# An antibody Fv against an HxlR-family regulator

The target was a transcriptional regulator of the HxlR family from Reinekea, possibly a single domain of the protein. The site combined helices, strands and loops, mixing arginines with other polar and hydrophobic side chains.

Target sequence: MKKHKDYDCNLGCMVENTLEIIRGKWKGIVLTLLFDKCYRFNELQRQMPGVTQRILTKQLRELEQAGLVVREVLSLKPFAVCYSLTDLGRTLKPVMHCLKQWSLDHGHEVYALETVQD

Starting Fv: VH: QVQLVQSGGEVKKPGASVKVSCKASGYTNNNTDLSWVRQAPGQGLEWMGWIDLADGDTNYEQKFQGRVTMTTDTSTGTAYMELRSLTSDDTAVYYCARPGDDDSGVEQIGLFGVWGQGTTVTVSS VL: DIQLTQSPDSLAVSLGERATINCKSSQSLSLNPSVFNELAWYQQKPGQPPKLLIYWASILESGVPDRFSGSGSGTDFTLTISSLQAEDVAVYYCQQYLDFPYTFGGGTKVDIK

The predicted pose of the binder on its target:
Amino acid sequence: MKKHKDYDCNLGCMVENTLEIIRGKWKGIVLTLLFDKCYRFNELQRQMPGVTQRILTKQLRELEQAGLVVREVLSLKPFAVCYSLTDLGRTLKPVMHCLKQWSLDHGHEVYALETVQD
Amino acid sequence: QVQLVQSGGEVKKPGASVKVSCKASGYTNNNTDLSWVRQAPGQGLEWMGWIDLADGDTNYEQKFQGRVTMTTDTSTGTAYMELRSLTSDDTAVYYCARPGDDDSGVEQIGLFGVWGQGTTVTVSS
Amino acid sequence: DIQLTQSPDSLAVSLGERATINCKSSQSLSLNPSVFNELAWYQQKPGQPPKLLIYWASILESGVPDRFSGSGSGTDFTLTISSLQAEDVAVYYCQQYLDFPYTFGGGTKVDIK
Repeated sequence: MKKHKDYDCNLGCMVENTLEIIRGKWKGIVLTLLFDKCYRFNELQRQMPGVTQRILTKQLRELEQAGLVVREVLSLKPFAVCYSLTDLGRTLKPVMHCLKQWSLDHGHEVYALETVQD
Repeated sequence: QVQLVQSGGEVKKPGASVKVSCKASGYTNNNTDLSWVRQAPGQGLEWMGWIDLADGDTNYEQKFQGRVTMTTDTSTGTAYMELRSLTSDDTAVYYCARPGDDDSGVEQIGLFGVWGQGTTVTVSS
Repeated sequence: DIQLTQSPDSLAVSLGERATINCKSSQSLSLNPSVFNELAWYQQKPGQPPKLLIYWASILESGVPDRFSGSGSGTDFTLTISSLQAEDVAVYYCQQYLDFPYTFGGGTKVDIK
């Protein structure tokens, strides 16, 4: 796990530490999906239109390396694997819920409309 | 069934270029990973580089950087590998390789479950 | 770059006997805390493209006979053919797919004694 730099740290360092752990393209979506069930790789990819196999693999490996996600063997014959949250990963549920709820309530208020076209 | 079909063999002179095609058929998943691997006569396998078929992003092995260009035609599902400034050391069988179409739940980047039949390139004076 | 060293370079084994091929990596092929190793084994017969046998060091590709098995972790890996058959005469390659550039071992030629 990456540690933030050692400087005169105030309350904001803990928030930045959390953001550093979960930052990256697609990680919020992956974590949110995994709260419901374990997912096979192709199931995750189908839930995220536009994600490439390369990008999804990178996000999953970073989440595994952080100790938030694990690959589980469902069976050996036939061989089947899914991705699931670790106990540590599940502790992020209130955090992700709060982030999601804020976006639902206020996301349309951030930055002007992208474009006005027909 | 899932197949990779490559263009036919070629004989080239030193200094020329060669462009090999690889066309996928029978895939049902959203896999976009493709690598090119070559094998000189009597030698082992050598990874040349990789292309993402969705957006054309590439990563070339340093040995080939500057001499190789990998491209894709998304309308036909065909990938191309062009190797320039050929020497006799480039005489080899050139393969395209991709992950398989199975759904074991395994991420398949860098895993070569399906190979083309190979394209023999002979560089001779 | 991750280098893979195979041993032996060639191996002659009587029909029905065990064949053992080793692959050593210059660095670990497992991302901590994962126990999954990004190592594959391929079989190549003369005039044919390689065929995937094993991935994640120990998982058999669909359709591969049970006499093939893979083992090892970290930097040391083994391919075992428990009872060599005539159709197993081939060159075998290990491959890492942990990081670019992807690399192969030098190959091990297996023949019938």

Numbering is sequential along each chain, and binder residues are marked heavy or light. All structures and outcomes came from computational prediction, and binding was never measured. Each variant was built on, and compared with, the best design up to that point, called the reference.

## Heavy D52L/D57H

Given heavy D52L/D57H, the model expected diminished binding. Both CDR-H2 aspartates had lain at the edge of target R54, with heavy D52 also grazing target T52. The variant could not be placed reliably. Removing negative charge beside an arginine may have been the cost, though the mutations were not separated.

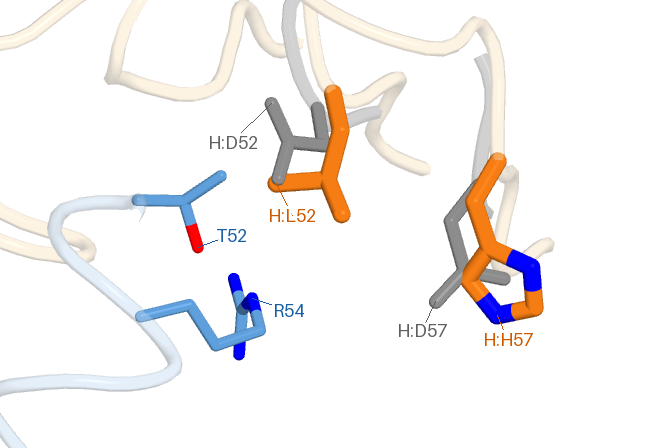
Heavy D52L/D57H near target T52 and R54, with old side chains gray, new ones orange and target residues blue. Only one of the repeated predictions is pictured each time, with dashes for its possible hydrogen bonds; the text counts only contacts that most of the models share.

## Heavy G105E

Carrying heavy G105E, the Fv was predicted to bind about as well as the reference. The CDR-H3 glycine had formed a main-chain hydrogen bond with target F41, whereas glutamate lay against target R40 in a salt bridge. Backbone bonds to target F41, R40 and V81 disappeared, perhaps cancelling that gain.

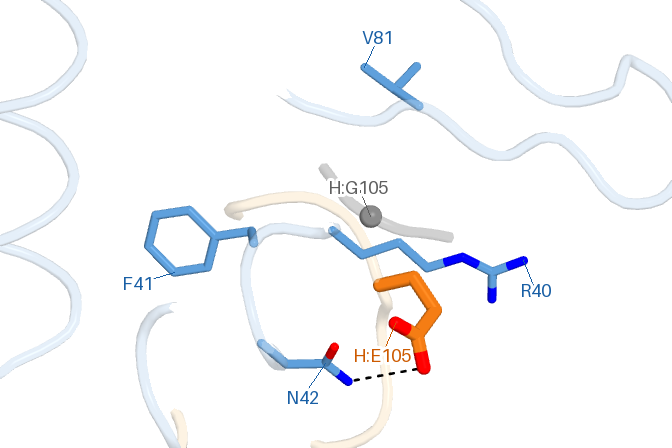
Heavy G105E with target R40, F41, N42 and V81.

## Heavy D103Y and light F36Y

The computed verdict on heavy D103Y with light F36Y was greatly reduced binding. Heavy D103 had hydrogen-bonded to target R40 and N42, while light F36, in CDR-L1, had rested against target R71 and V73. No dependable complex emerged, so the loss could not be assigned to either tyrosine.

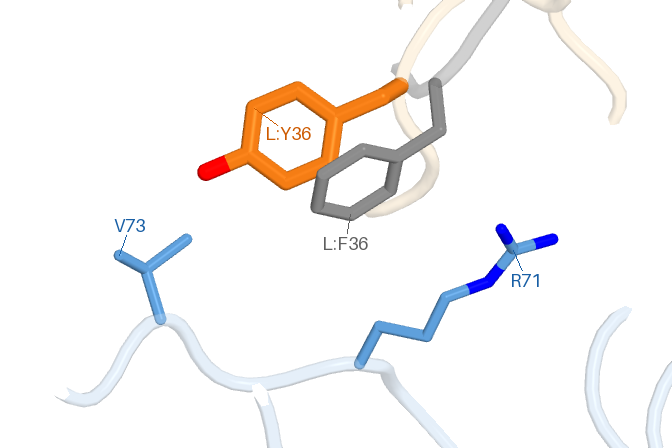
Light F36Y with target R71 and V73.

## Heavy D102E and light P33A

The modelled interaction between the target and the heavy D102E, light P33A variant was essentially unaffected. The original residues had only brushed target N42 and E64, respectively, and neither replacement held a steady contact. New packing by heavy V106 and light L31 brought no net benefit.

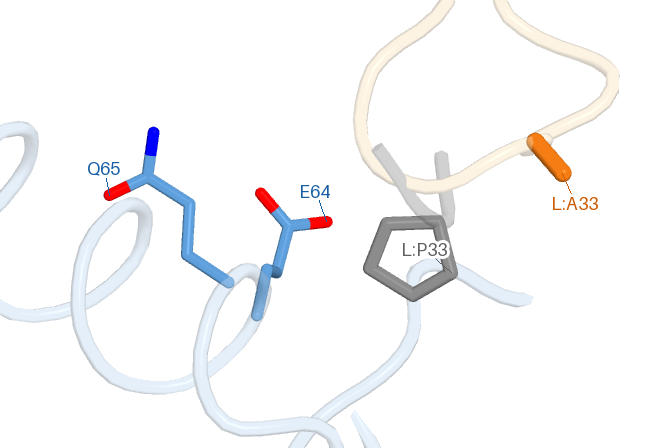
Light P33A with target E64 and Q65.

## Light F36H

Given light F36H, the model expected weaker binding. Phenylalanine had covered target R71 and V73, and with histidine the binding mode became uncertain. The smaller, more polar ring was presumably a poorer partner for a valine and the hydrocarbon stem of an arginine.

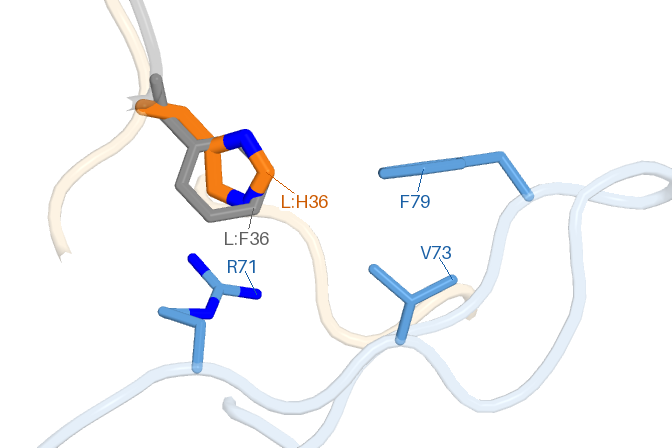
Light F36H with target R71, V73 and F79.

## Heavy D103Q

With heavy D103Q, predicted binding was little different from the reference. Glutamine kept the backbone hydrogen bond to target R40 but lost the bond to N42. Heavy N30 and D52 gained hydrogen bonds to target Q53 and T52, which may have compensated. The charge at heavy 103 appeared dispensable here.

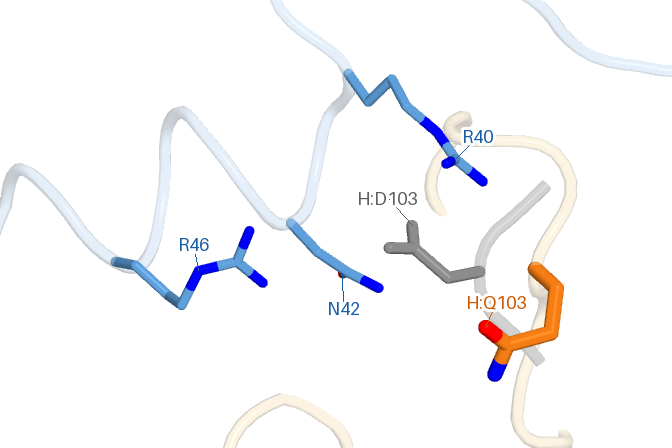
Heavy D103Q with target R40, N42 and R46.

## Heavy G105E/I109H

The model's verdict on heavy G105E/I109H was reduced binding. Heavy G105 had bonded to the backbone of target F41, and heavy I109 had nestled against target Q53 and R54; the variant had no well-defined placement. Since G105E alone was neutral, suspicion fell on replacing the branched, nonpolar isoleucine with a polar ring.

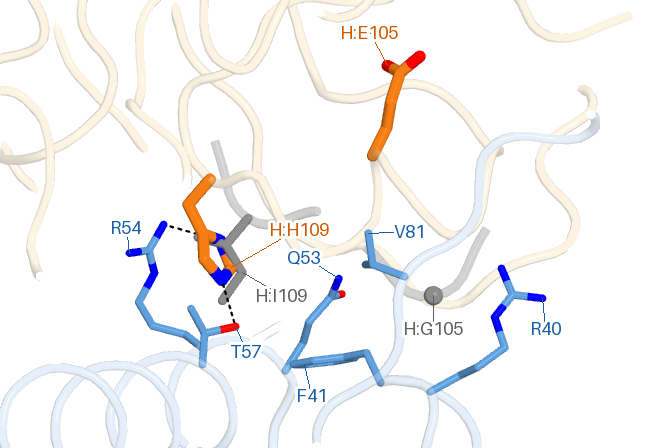
Heavy G105E/I109H with target R40, F41, Q53 and R54.

## Heavy D102P/G105D

The predicted interaction with the heavy D102P/G105D variant benefited, and it became the reference. Heavy 102, formerly just within reach of target N42, now made a backbone hydrogen bond to Q53. Heavy D105 lay against target R40 and N42 and formed a salt bridge with R40 while, unlike the earlier glutamate, preserving the main-chain bond to F41.

Heavy D103 moved its backbone bond from target R40 to N42, heavy S104 lost its bond to target V81, and heavy E107 left target T57. The shorter acid may have fitted better, and proline may have stiffened CDR-H3, but neither was tested alone.

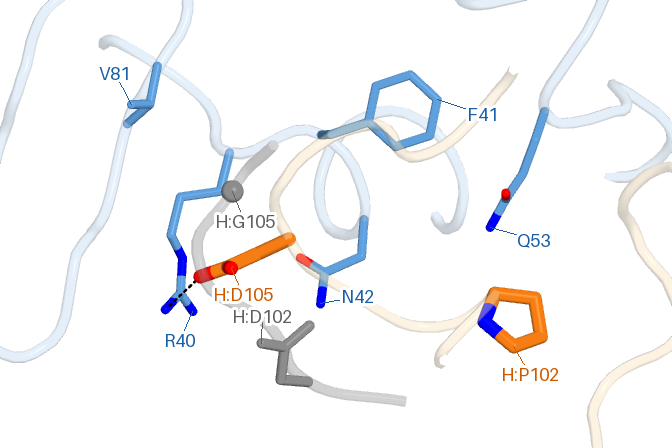
Heavy D102P/G105D with target R40, F41, N42 and Q53.

## Heavy E107D and light L98R

Given heavy E107D with light L98R, the model expected diminished binding. In the reference, heavy E107 touched target F41, bridged R61 and R71, and hydrogen-bonded to Y83. Aspartate kept F41 and R61 and added T57, but lost R71 and Y83. Light 98, in CDR-L3, exchanged a faint contact with target R61 for a hydrogen bond to Q65. Either the shorter acid or the positive charge introduced near R61 could have been responsible.

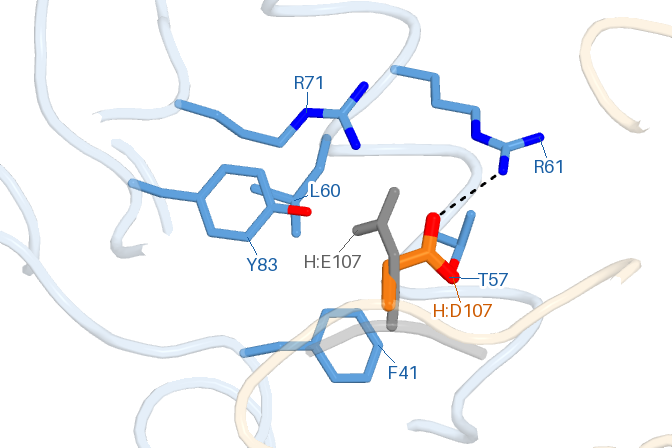
Heavy E107D with target F41, T57, R61, R71 and Y83.

## Heavy E107D and light E38F

Carrying heavy E107D and light E38F, the Fv was predicted to be a weaker binder than the reference. Heavy D107 retained the salt bridges to target R61 and R71, though not the bond to Y83. Light E38, in CDR-L1, had also paired with those arginines, whereas phenylalanine merely leaned against them. Less charge compensation was a plausible cause.

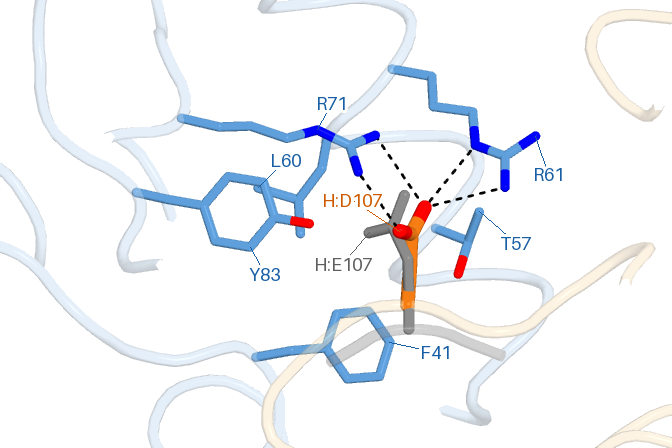
Heavy E107D with target F41, T57, R61, R71 and Y83.

## Heavy I109H and light I59L

The computed verdict on heavy I109H with light I59L was sharply reduced binding. The isoleucines had contacted target Q53 and R54 (heavy) and F79 (light), and the model found no convincing arrangement without them. Histidine at heavy 109 had again accompanied a loss, although the reshaped CDR-L2 side chain may also have contributed.

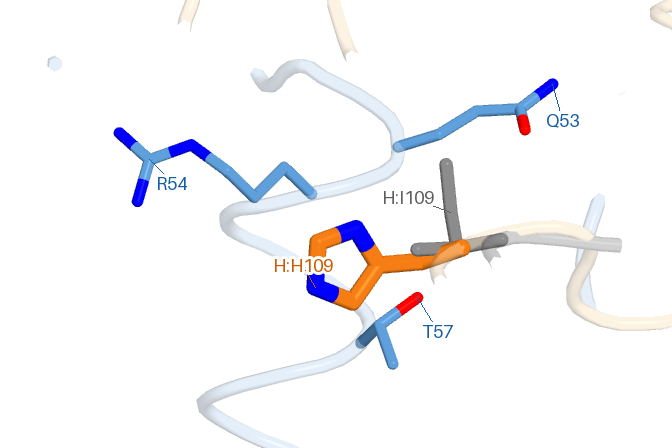
Heavy I109H with target Q53, R54 and T57.

## Heavy S104L and light S34I

The modelled interaction with the heavy S104L, light S34I variant suffered severely. The serines had only skirted the target, heavy S104 at F41 and N42 and light S34 at E64 and R71. The variant had no reliable placement. Such marginal contacts did not explain the loss; bulkier side chains may have disturbed the loops.

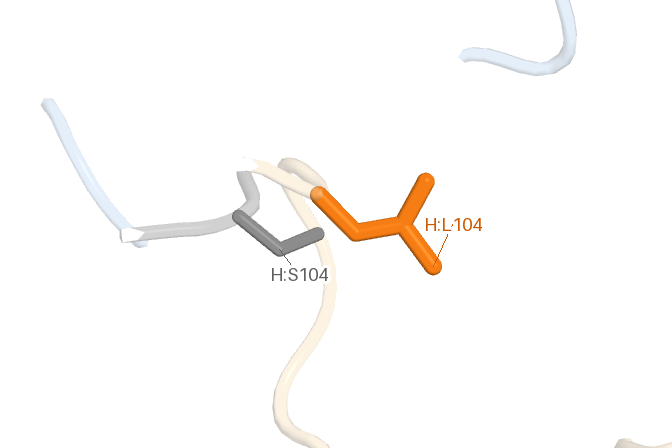
Close-up of heavy S104L, with no target residue near enough to be drawn.

## Light E38F

Given light E38F alone, the model expected poorer binding. The ring again replaced salt bridges to target R61 and R71 with simple packing, and heavy E107 lost its bond to target Y83. New contacts from heavy E107 to target T57 and light L98 to target R61 did not make up the difference. This mutation could therefore account for the earlier loss alongside heavy E107D, and the arginines seemed to prefer a countercharge to an aromatic face.

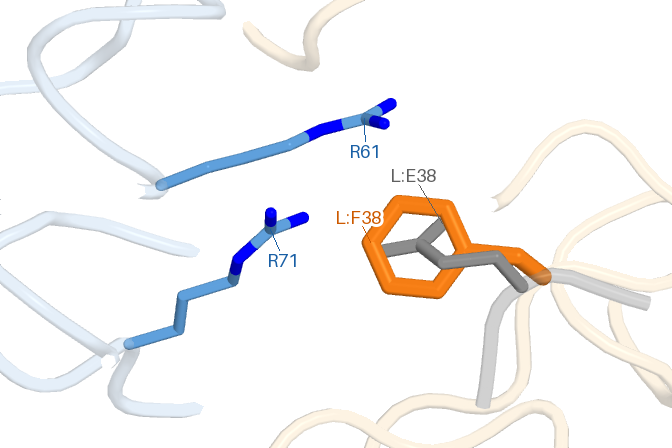
Light E38F with target R61 and R71.

## Heavy L111R

Carrying heavy L111R, the Fv was predicted to bind more strongly, and it became the reference. Neither leucine nor arginine at this CDR-H3 position touched the target consistently. Heavy S104 gained a backbone hydrogen bond to target N42, suggesting an indirect effect on the loop, but the contacts offered no firm explanation.

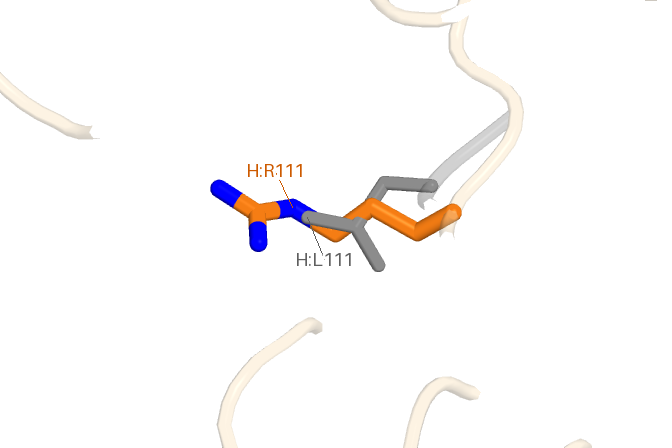
Close-up of heavy L111R, with no target residue near enough to be drawn.

## Light F36M

The model's verdict on light F36M was much weaker binding. Phenylalanine now spanned target R71 and V81, but methionine reached only R71. Heavy E107 also lost target Y83, and light L31 lost target R61. Taken with the histidine result, this suggested that the position needed both a flat ring and a nonpolar surface.

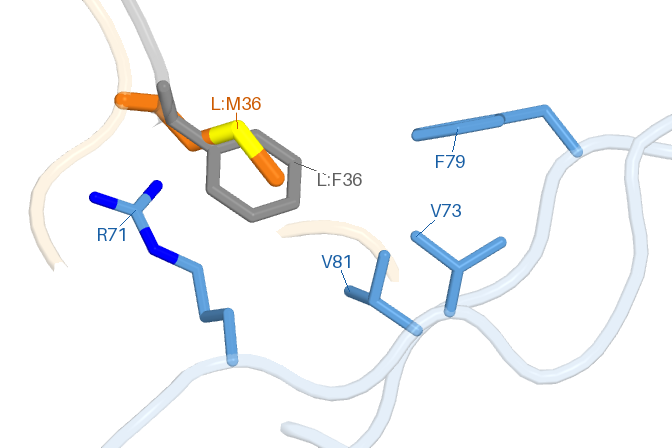
Light F36M with target R71, V73, F79 and V81.

## Light L31Y

The predicted interaction with the light L31Y variant was about unchanged. Tyrosine kept the CDR-L1 leucine's contact with target R61 and extended to Q65, while heavy S104 lost its backbone bond to target N42. The larger side chain was accommodated without evident advantage.

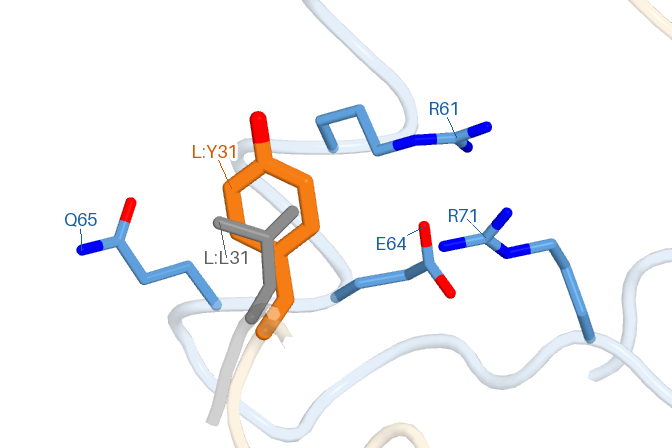
Light L31Y with target R61, E64, Q65 and R71.

## Heavy A54G/E107D

Given heavy A54G/E107D, the model expected improved binding, and the mutations were kept. Heavy A54, in CDR-H2, had made no steady contact, while glycine just reached target T52. Heavy D107 gave up the salt bridge to target R71 but held F41, R61 and, this time, Y83.

Heavy T32 and D52 gained hydrogen bonds to target Q53 and T52, while heavy S104 lost its bond to target N42 and heavy V106 left target F79. Glycine may have let CDR-H2 settle closer, but neither mutation was isolated.

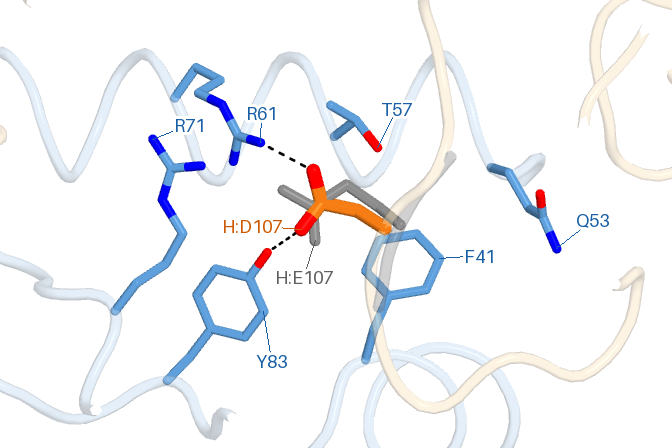
Heavy E107D with target F41, Q53, R61, R71 and Y83.

## The resulting design

The best design carried heavy A54G/D102P/G105D/E107D/L111R and the original light chain. It was predicted to bind far better than the starting Fv, with moderate confidence in the modelled interface.

Final Fv: VH: QVQLVQSGGEVKKPGASVKVSCKASGYTNNNTDLSWVRQAPGQGLEWMGWIDLGDGDTNYEQKFQGRVTMTTDTSTGTAYMELRSLTSDDTAVYYCARPGDPDSDVDQIGRFGVWGQGTTVTVSS VL: DIQLTQSPDSLAVSLGERATINCKSSQSLSLNPSVFNELAWYQQKPGQPPKLLIYWASILESGVPDRFSGSGSGTDFTLTISSLQAEDVAVYYCQQYLDFPYTFGGGTKVDIK

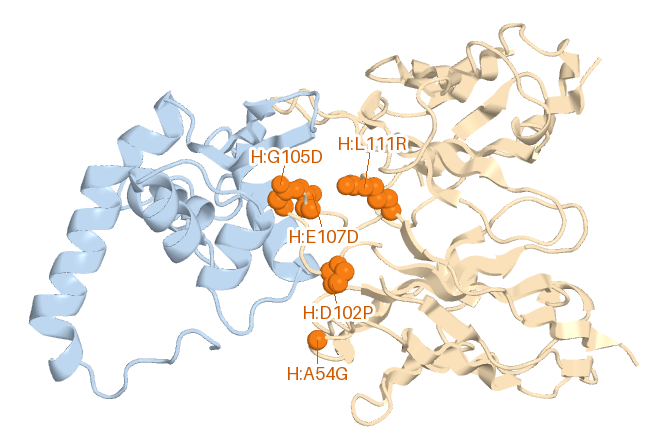
The final complex, with the target pale blue, the binder pale orange and side chains that differ from the start as orange spheres.

## What the target wants from a binder

The predictions favored acids facing the target's arginines. In the final model, light E38 paired with target R61 and R71, and heavy D107 with R61 while hydrogen-bonding to Y83. Heavy D52, D55 and D57 surrounded target R54. Heavy D103 bridged to target R46, although glutamine had been tolerated there earlier.

They also favored a CDR-H3 able to make backbone bonds to target F41, N42 and Q53, with proline at heavy 102, serine at 104, aspartate at 105 and, away from the interface, arginine at 111. Nonpolar contact came from heavy W50 and I109 around target R54, and from light F36, W56 and I59 across target R71, F79 and V81.

The clearest changes to avoid were histidine or methionine at light 36 and phenylalanine in place of light E38. Paired mutations also argued, less directly, against histidine at heavy 109, removing the CDR-H2 acids, and enlarging the serines at heavy 104 and light 34.